The binder covers a patch of a DUF2283 domain-containing protein made up of a strand, a short helix and neighbouring loops. Much of this surface is nonpolar, with charged side chains around it.

Target sequence: MKLHVVYNKDGDIVAAARVDTTAPVRIRPNADEQAGHRAADVYVPAEYHHYDLAGVCQNLKVDVKSKSPDLKPKD

Starting nanobody (VHH) sequence: EVQLVESGGGLVQPGGSLRLSCAASGSLPNVYSQAWYRQAPGKGRELVAGISRGGSTNYADSVKGRFTISRDNAKNTLYLQMNSLRPEDTAVYYCAFIIYNPPIELVRTYWGQGTLVTVSS

Nothing here is measured: every structure and outcome is a prediction. Residues are numbered sequentially along each chain, not by an antibody scheme. All swaps are in the binder, and each candidate is built on and compared with the baseline, the best design so far.

## Positions 103 and 107

What happens when CDR3 changes proline 103 to methionine and valine 107 to isoleucine?

Result: Computed binding falls sharply, and no reliable complex emerges. Pro103 has no steady contact, but Val107 pairs its backbone with target Ala16 and nestles against Leu53, Ala54 and Cys57. Isoleucine may crowd that spot, though neither swap is tested alone.

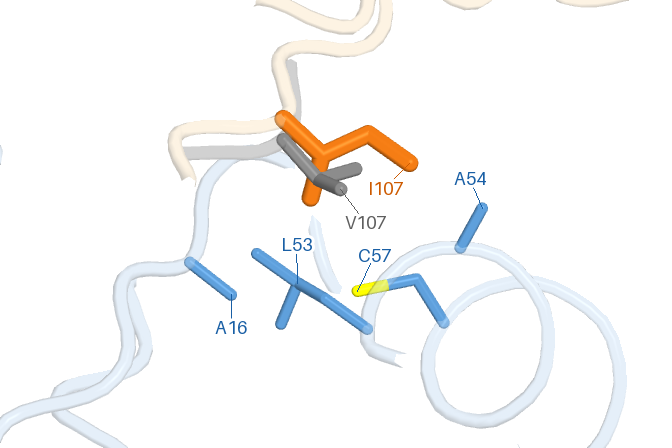
Valine 107 to isoleucine beside target Ala16, Leu53, Ala54 and Cys57, with the old side chain gray, the new orange and the target blue. Throughout, dashed lines are the polar contacts of just the one model drawn; a bond that most other predictions lack is treated as absent in the text.

## Three aromatics

How does CDR3 take isoleucine 98 to phenylalanine, tyrosine 100 to tryptophan and glutamate 105 to phenylalanine?

Result: The candidate ranks far worse, with its placement uncertain. Binder Ile98 and Tyr100 lie against the target helix, and Glu105 against target Arg18. Three bulkier side chains together may not fit.

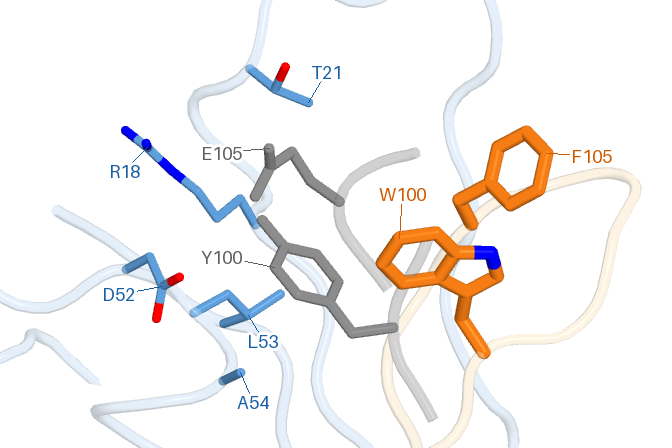
Glutamate 105 to phenylalanine and tyrosine 100 to tryptophan, overlaid on the earlier pose near target Arg18, Leu53 and Ala54.

## Two leucines

What about isoleucine 98 to leucine and isoleucine 99 to leucine in CDR3?

Result: Computed binding goes up, and both swaps enter the baseline. Leu98 keeps the contact with target Gln58 and adds Ala54, while binder Ser33 gains a hydrogen bond to Gln58. Leucine's branching may suit the helix better. Position 99 makes no steady contact either way, but the two effects are not separated.

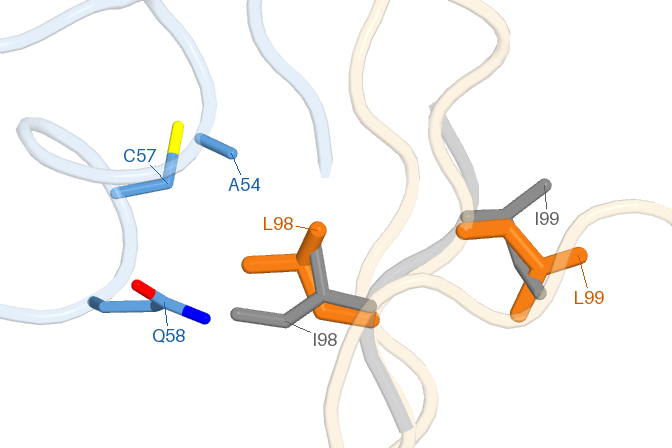
Isoleucines 98 and 99 to leucine, with target Ala54, Cys57 and Gln58.

## Positions 32, 100 and 109

What follows from tyrosine 32 to lysine in CDR1, with tyrosine 100 to asparagine and threonine 109 to asparagine in CDR3?

Result: A large loss of affinity is expected, and no dependable pose is found. Both tyrosines cover target Ala54, and Thr109 rests on target Val14. The polar replacements probably cover these nonpolar residues poorly.

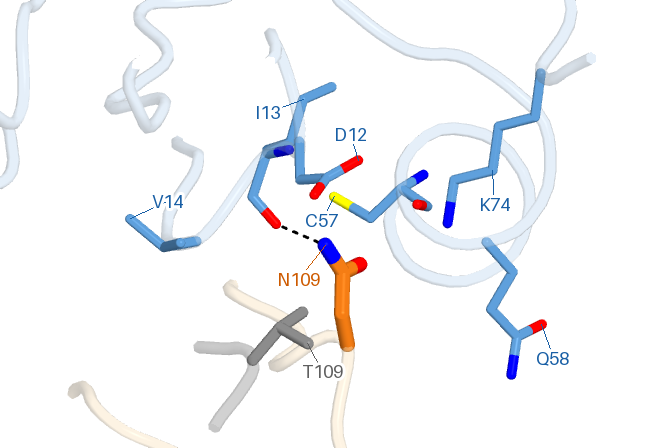
Threonine 109 to asparagine near target Ile13, Val14 and Cys57.

## Position 109

What does threonine 109 to isoleucine do alone?

Result: It ranks better and is carried forward. Ile109 keeps the backbone hydrogen bond and packing with target Val14, and also reaches Ile13. Both amino acids branch in a way that suits strands, but isoleucine's all-hydrocarbon side chain likely matches these neighbours better.

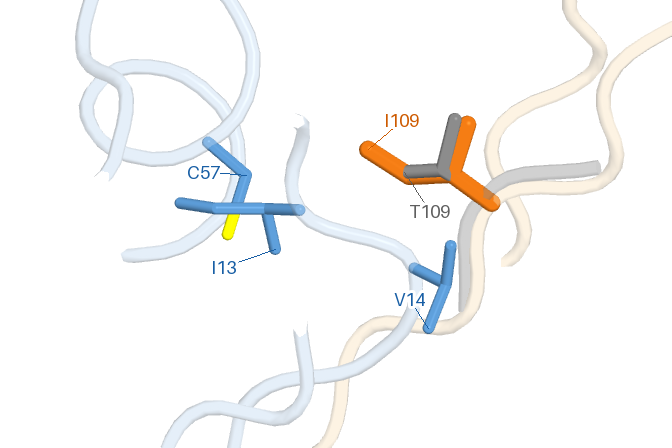
Threonine 109 to isoleucine beside target Ile13, Val14 and Cys57.

## Position 33

How does serine 33 to aspartate in CDR1 fare?

Result: Computed binding drops steeply, leaving no convincing pose. Ser33 hydrogen-bonds to target Gln58, and a larger, charged group may be costly to bury there.

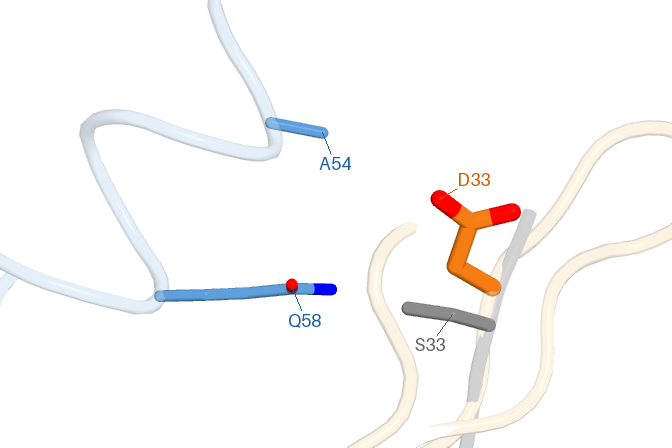
Serine 33 to aspartate near target Ala54 and Gln58.

## Positions 34, 103 and 108

What comes of glutamine 34 to methionine in CDR1, with proline 103 to valine and arginine 108 to tyrosine in CDR3?

Result: The rank is essentially unchanged, so the baseline stays. Tyr108 packs against target Ala15 and Pro29, which arginine only grazes. Binder Ile104 gains target Val25 and Ile27, and binder Glu105 forms a salt bridge with Arg18. Why these additions bring no benefit is unclear.

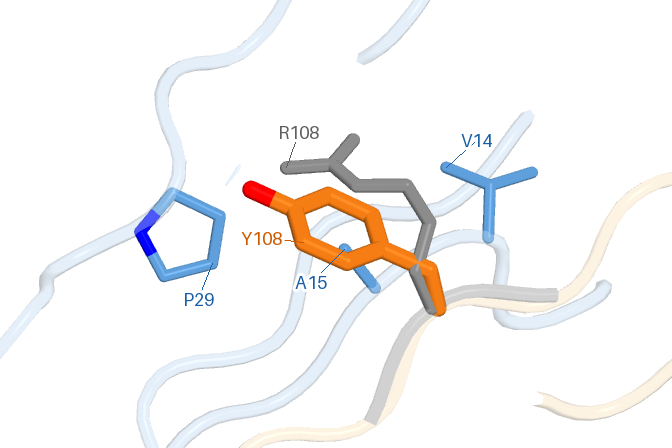
Arginine 108 to tyrosine with target Val14, Ala15 and Pro29.

## Positions 32, 100 and 106

What if the swaps are tyrosine 32 to arginine, tyrosine 100 to asparagine and, in CDR3, leucine 106 to threonine?

Result: This ranks much worse and cannot be placed with confidence. The tyrosines cover the target helix, while Leu106 meets target Ile27 and Pro29. Nonpolar packing is probably lost in both areas.

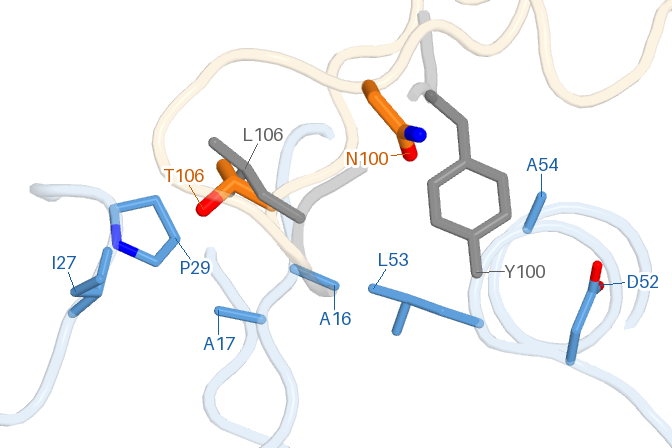
Leucine 106 to threonine and tyrosine 100 to asparagine near target Ile27, Pro29, Leu53 and Ala54.

## Position 103

What does proline 103 to valine do by itself?

Result: Computed binding holds level, and the swap is not kept. Valine just brushes target Ala23, where proline has no steady partner. The Glu105 salt bridge to target Arg18 appears with some extra packing, but binder Tyr32 loses its hydrogen bond to target Asp52. These shifts may cancel.

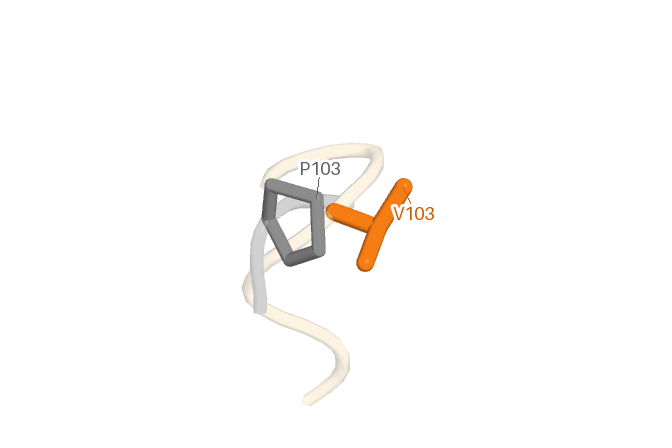
Proline 103 to valine, with no target residue near enough to draw.

## Positions 32 and 100

How do tyrosine 32 to asparagine and tyrosine 100 to tryptophan work together?

Result: The pair is expected to reduce affinity. Asn32 loses the hydrogen bond to target Asp52 and hardly reaches Ala54. Trp100 keeps target Leu53 and Ala54 and adds Asp52, so the shorter residue at 32 is a plausible but unproven cause.

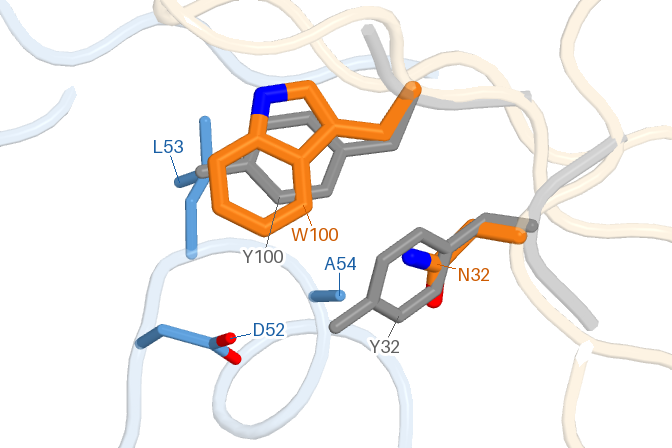
Tyrosine 100 to tryptophan and tyrosine 32 to asparagine by target Asp52, Leu53 and Ala54.

## Positions 29, 34 and 103

What happens with proline 29 to isoleucine in CDR1, glutamine 34 to methionine and proline 103 to valine?

Result: The candidate ranks better and becomes the baseline. Binder positions 29 and 34 make no steady contact before or after, and Val103 only skims target Ala23 and Pro24. Nearby, Ile104 gains target Val25, and Glu105 gains the Arg18 salt bridge and a hydrogen bond to target Thr21. Similar contacts arise in candidates that do not improve, so the benefit may be indirect, perhaps through loop shape.

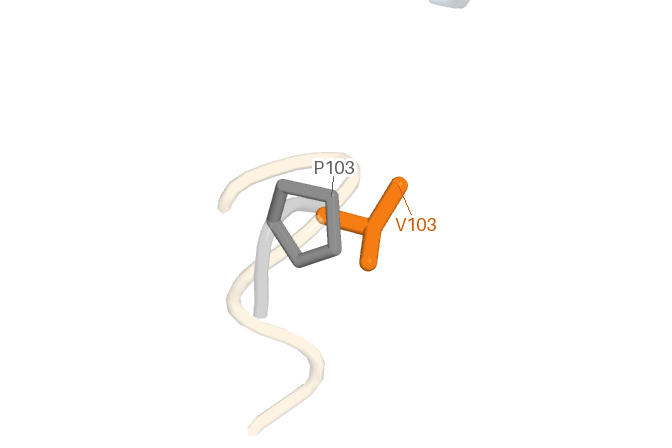
Proline 103 to valine, with no target residue within drawing range.

## Positions 100 and 106

What is the effect of tyrosine 100 to proline and leucine 106 to phenylalanine?

Result: Computed binding goes down. Phe106 extends beyond target Pro29 to Ala15, Ala16, Ala17 and Ile27. However, Pro100 gives up target Leu53, and binder Ile104 loses Val25, which may outweigh the broader packing.

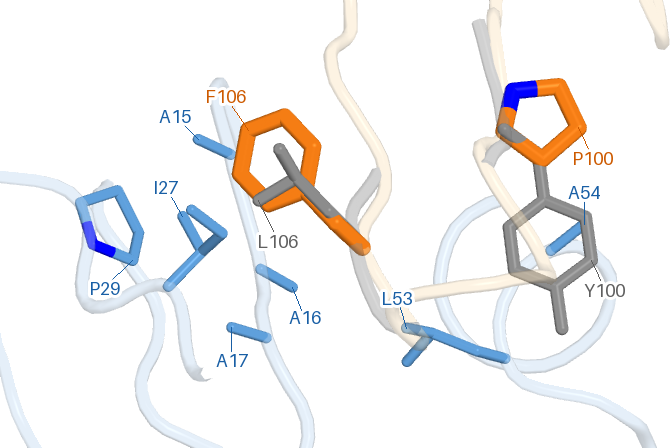
Leucine 106 to phenylalanine and tyrosine 100 to proline near target Ala15, Ile27, Pro29, Leu53 and Ala54.

## Positions 98, 106 and 109

What about leucine 98 to methionine, leucine 106 to isoleucine and isoleucine 109 to lysine?

Result: Affinity is expected to fall greatly. Met98 keeps its helix contacts, and Ile106 trades target Pro29 for Ile27. Lys109 loses target Ile13 and sits near target Lys74, where like charges probably repel. Binder framework residues Tyr37 and Arg45 also lose their polar links to target Lys74 and Asp12, respectively.

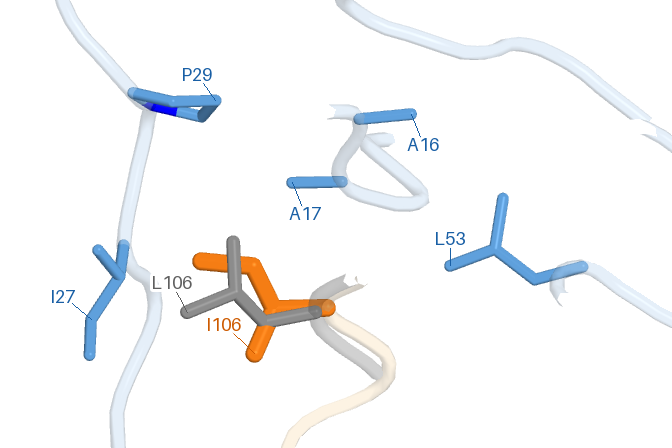
Leucine 106 to isoleucine near target Ala17, Ile27 and Pro29.

## Positions 104, 106 and 109

How does CDR3 respond to isoleucine 104 to valine, leucine 106 to glutamate and isoleucine 109 to valine?

Result: It ranks far worse. Both valines keep their target partners, although binder Trp111 loses a hydrogen bond to the backbone of target Ile13. Glu106 moves from target Pro29 to Ile27, and its charge in these nonpolar surroundings is a likely liability.

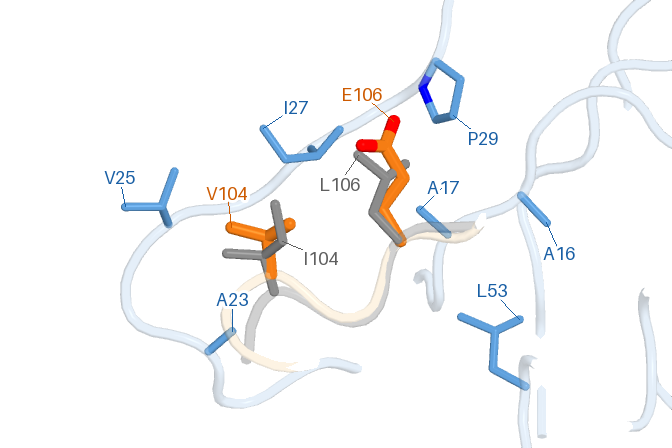
Leucine 106 to glutamate and isoleucine 104 to valine near target Val25, Ile27 and Pro29.

## Positions 33, 106 and 109

What results from serine 33 to lysine, leucine 106 to glutamine and isoleucine 109 to leucine?

Result: Computed binding declines heavily, with no trustworthy pose. Ser33 now only grazes target Gln58, Leu106 rests on target Pro29, and Ile109 on Ile13 and Val14. Crowding at 33 or polarity at 106 could be responsible.

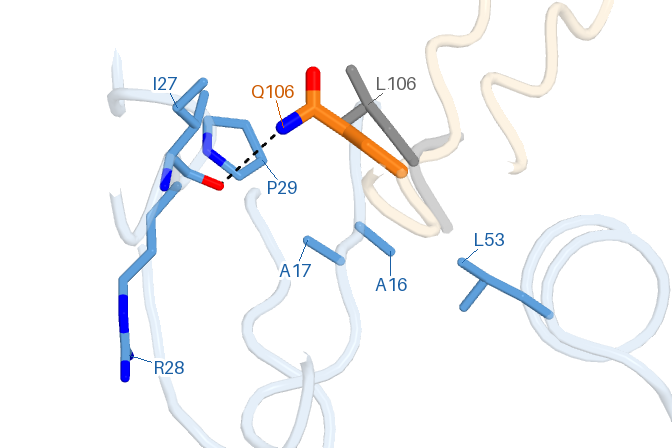
Leucine 106 to glutamine near target Ala17, Ile27 and Pro29.

## Positions 32, 98 and 100

How do tyrosine 32 to arginine, leucine 98 to glutamine and tyrosine 100 to arginine fare?

Result: The candidate ranks much worse, and its binding mode is unresolved. All three original side chains pack around target Ala54, and polar or charged replacements probably suit that surface poorly, even with target Asp52 nearby.

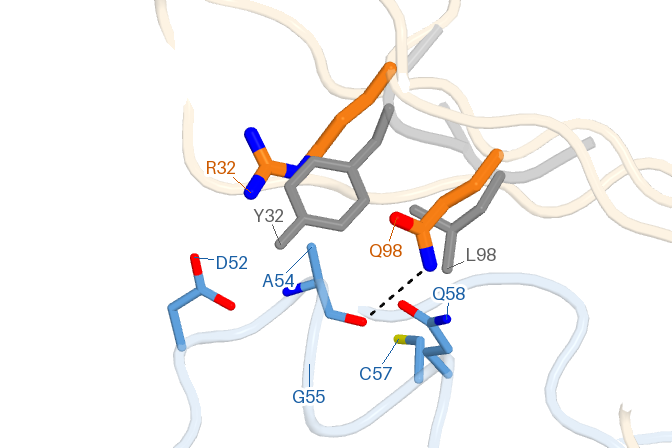
Leucine 98 to glutamine and tyrosine 32 to arginine near target Asp52, Ala54 and Gln58.

## The overall best

The best design carries binder Ile29, Met34, Leu98, Leu99, Val103 and Ile109. It ranks far better than the start, and its predicted interface is moderately confident.

Final sequence: EVQLVESGGGLVQPGGSLRLSCAASGSLINVYSMAWYRQAPGKGRELVAGISRGGSTNYADSVKGRFTISRDNAKNTLYLQMNSLRPEDTAVYYCAFLLYNPVIELVRIYWGQGTLVTVSS

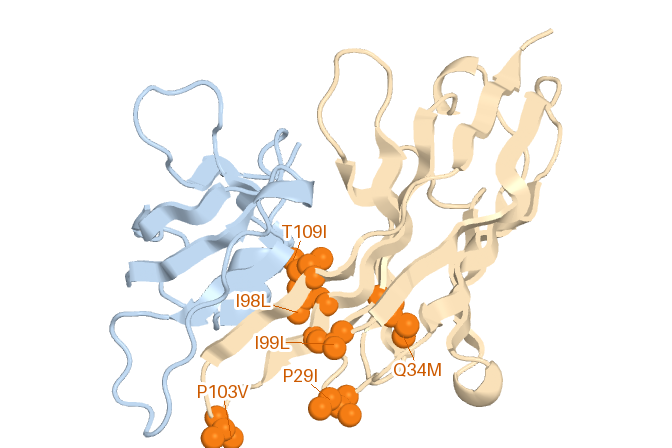
The final complex, with the target pale blue, the binder pale orange and the changed side chains as orange spheres.

## What this target wants

The predictions favor a CDR3 that pairs with the target strand, binder positions 105, 107 and 109 making backbone hydrogen bonds to Arg18, Ala16 and Val14. Nonpolar packing surrounds this pairing. Binder Tyr32, Leu98, Tyr100 and Val107 cover the target helix, Ile104 and Leu106 meet the loop from Val25 to Pro29, and Ile109 covers Ile13 and Val14. At the edges, binder Glu105 and Arg45 complement target Arg18 and Asp12, while framework Tyr37 and Trp111 add hydrogen bonds.

The predictions argue against aspartate at binder position 33. More tentatively, since these swaps come in groups, they disfavor polar replacements at 32, 98, 100 and 106, extra bulk at 107, and a positive charge at 109 near target Lys74.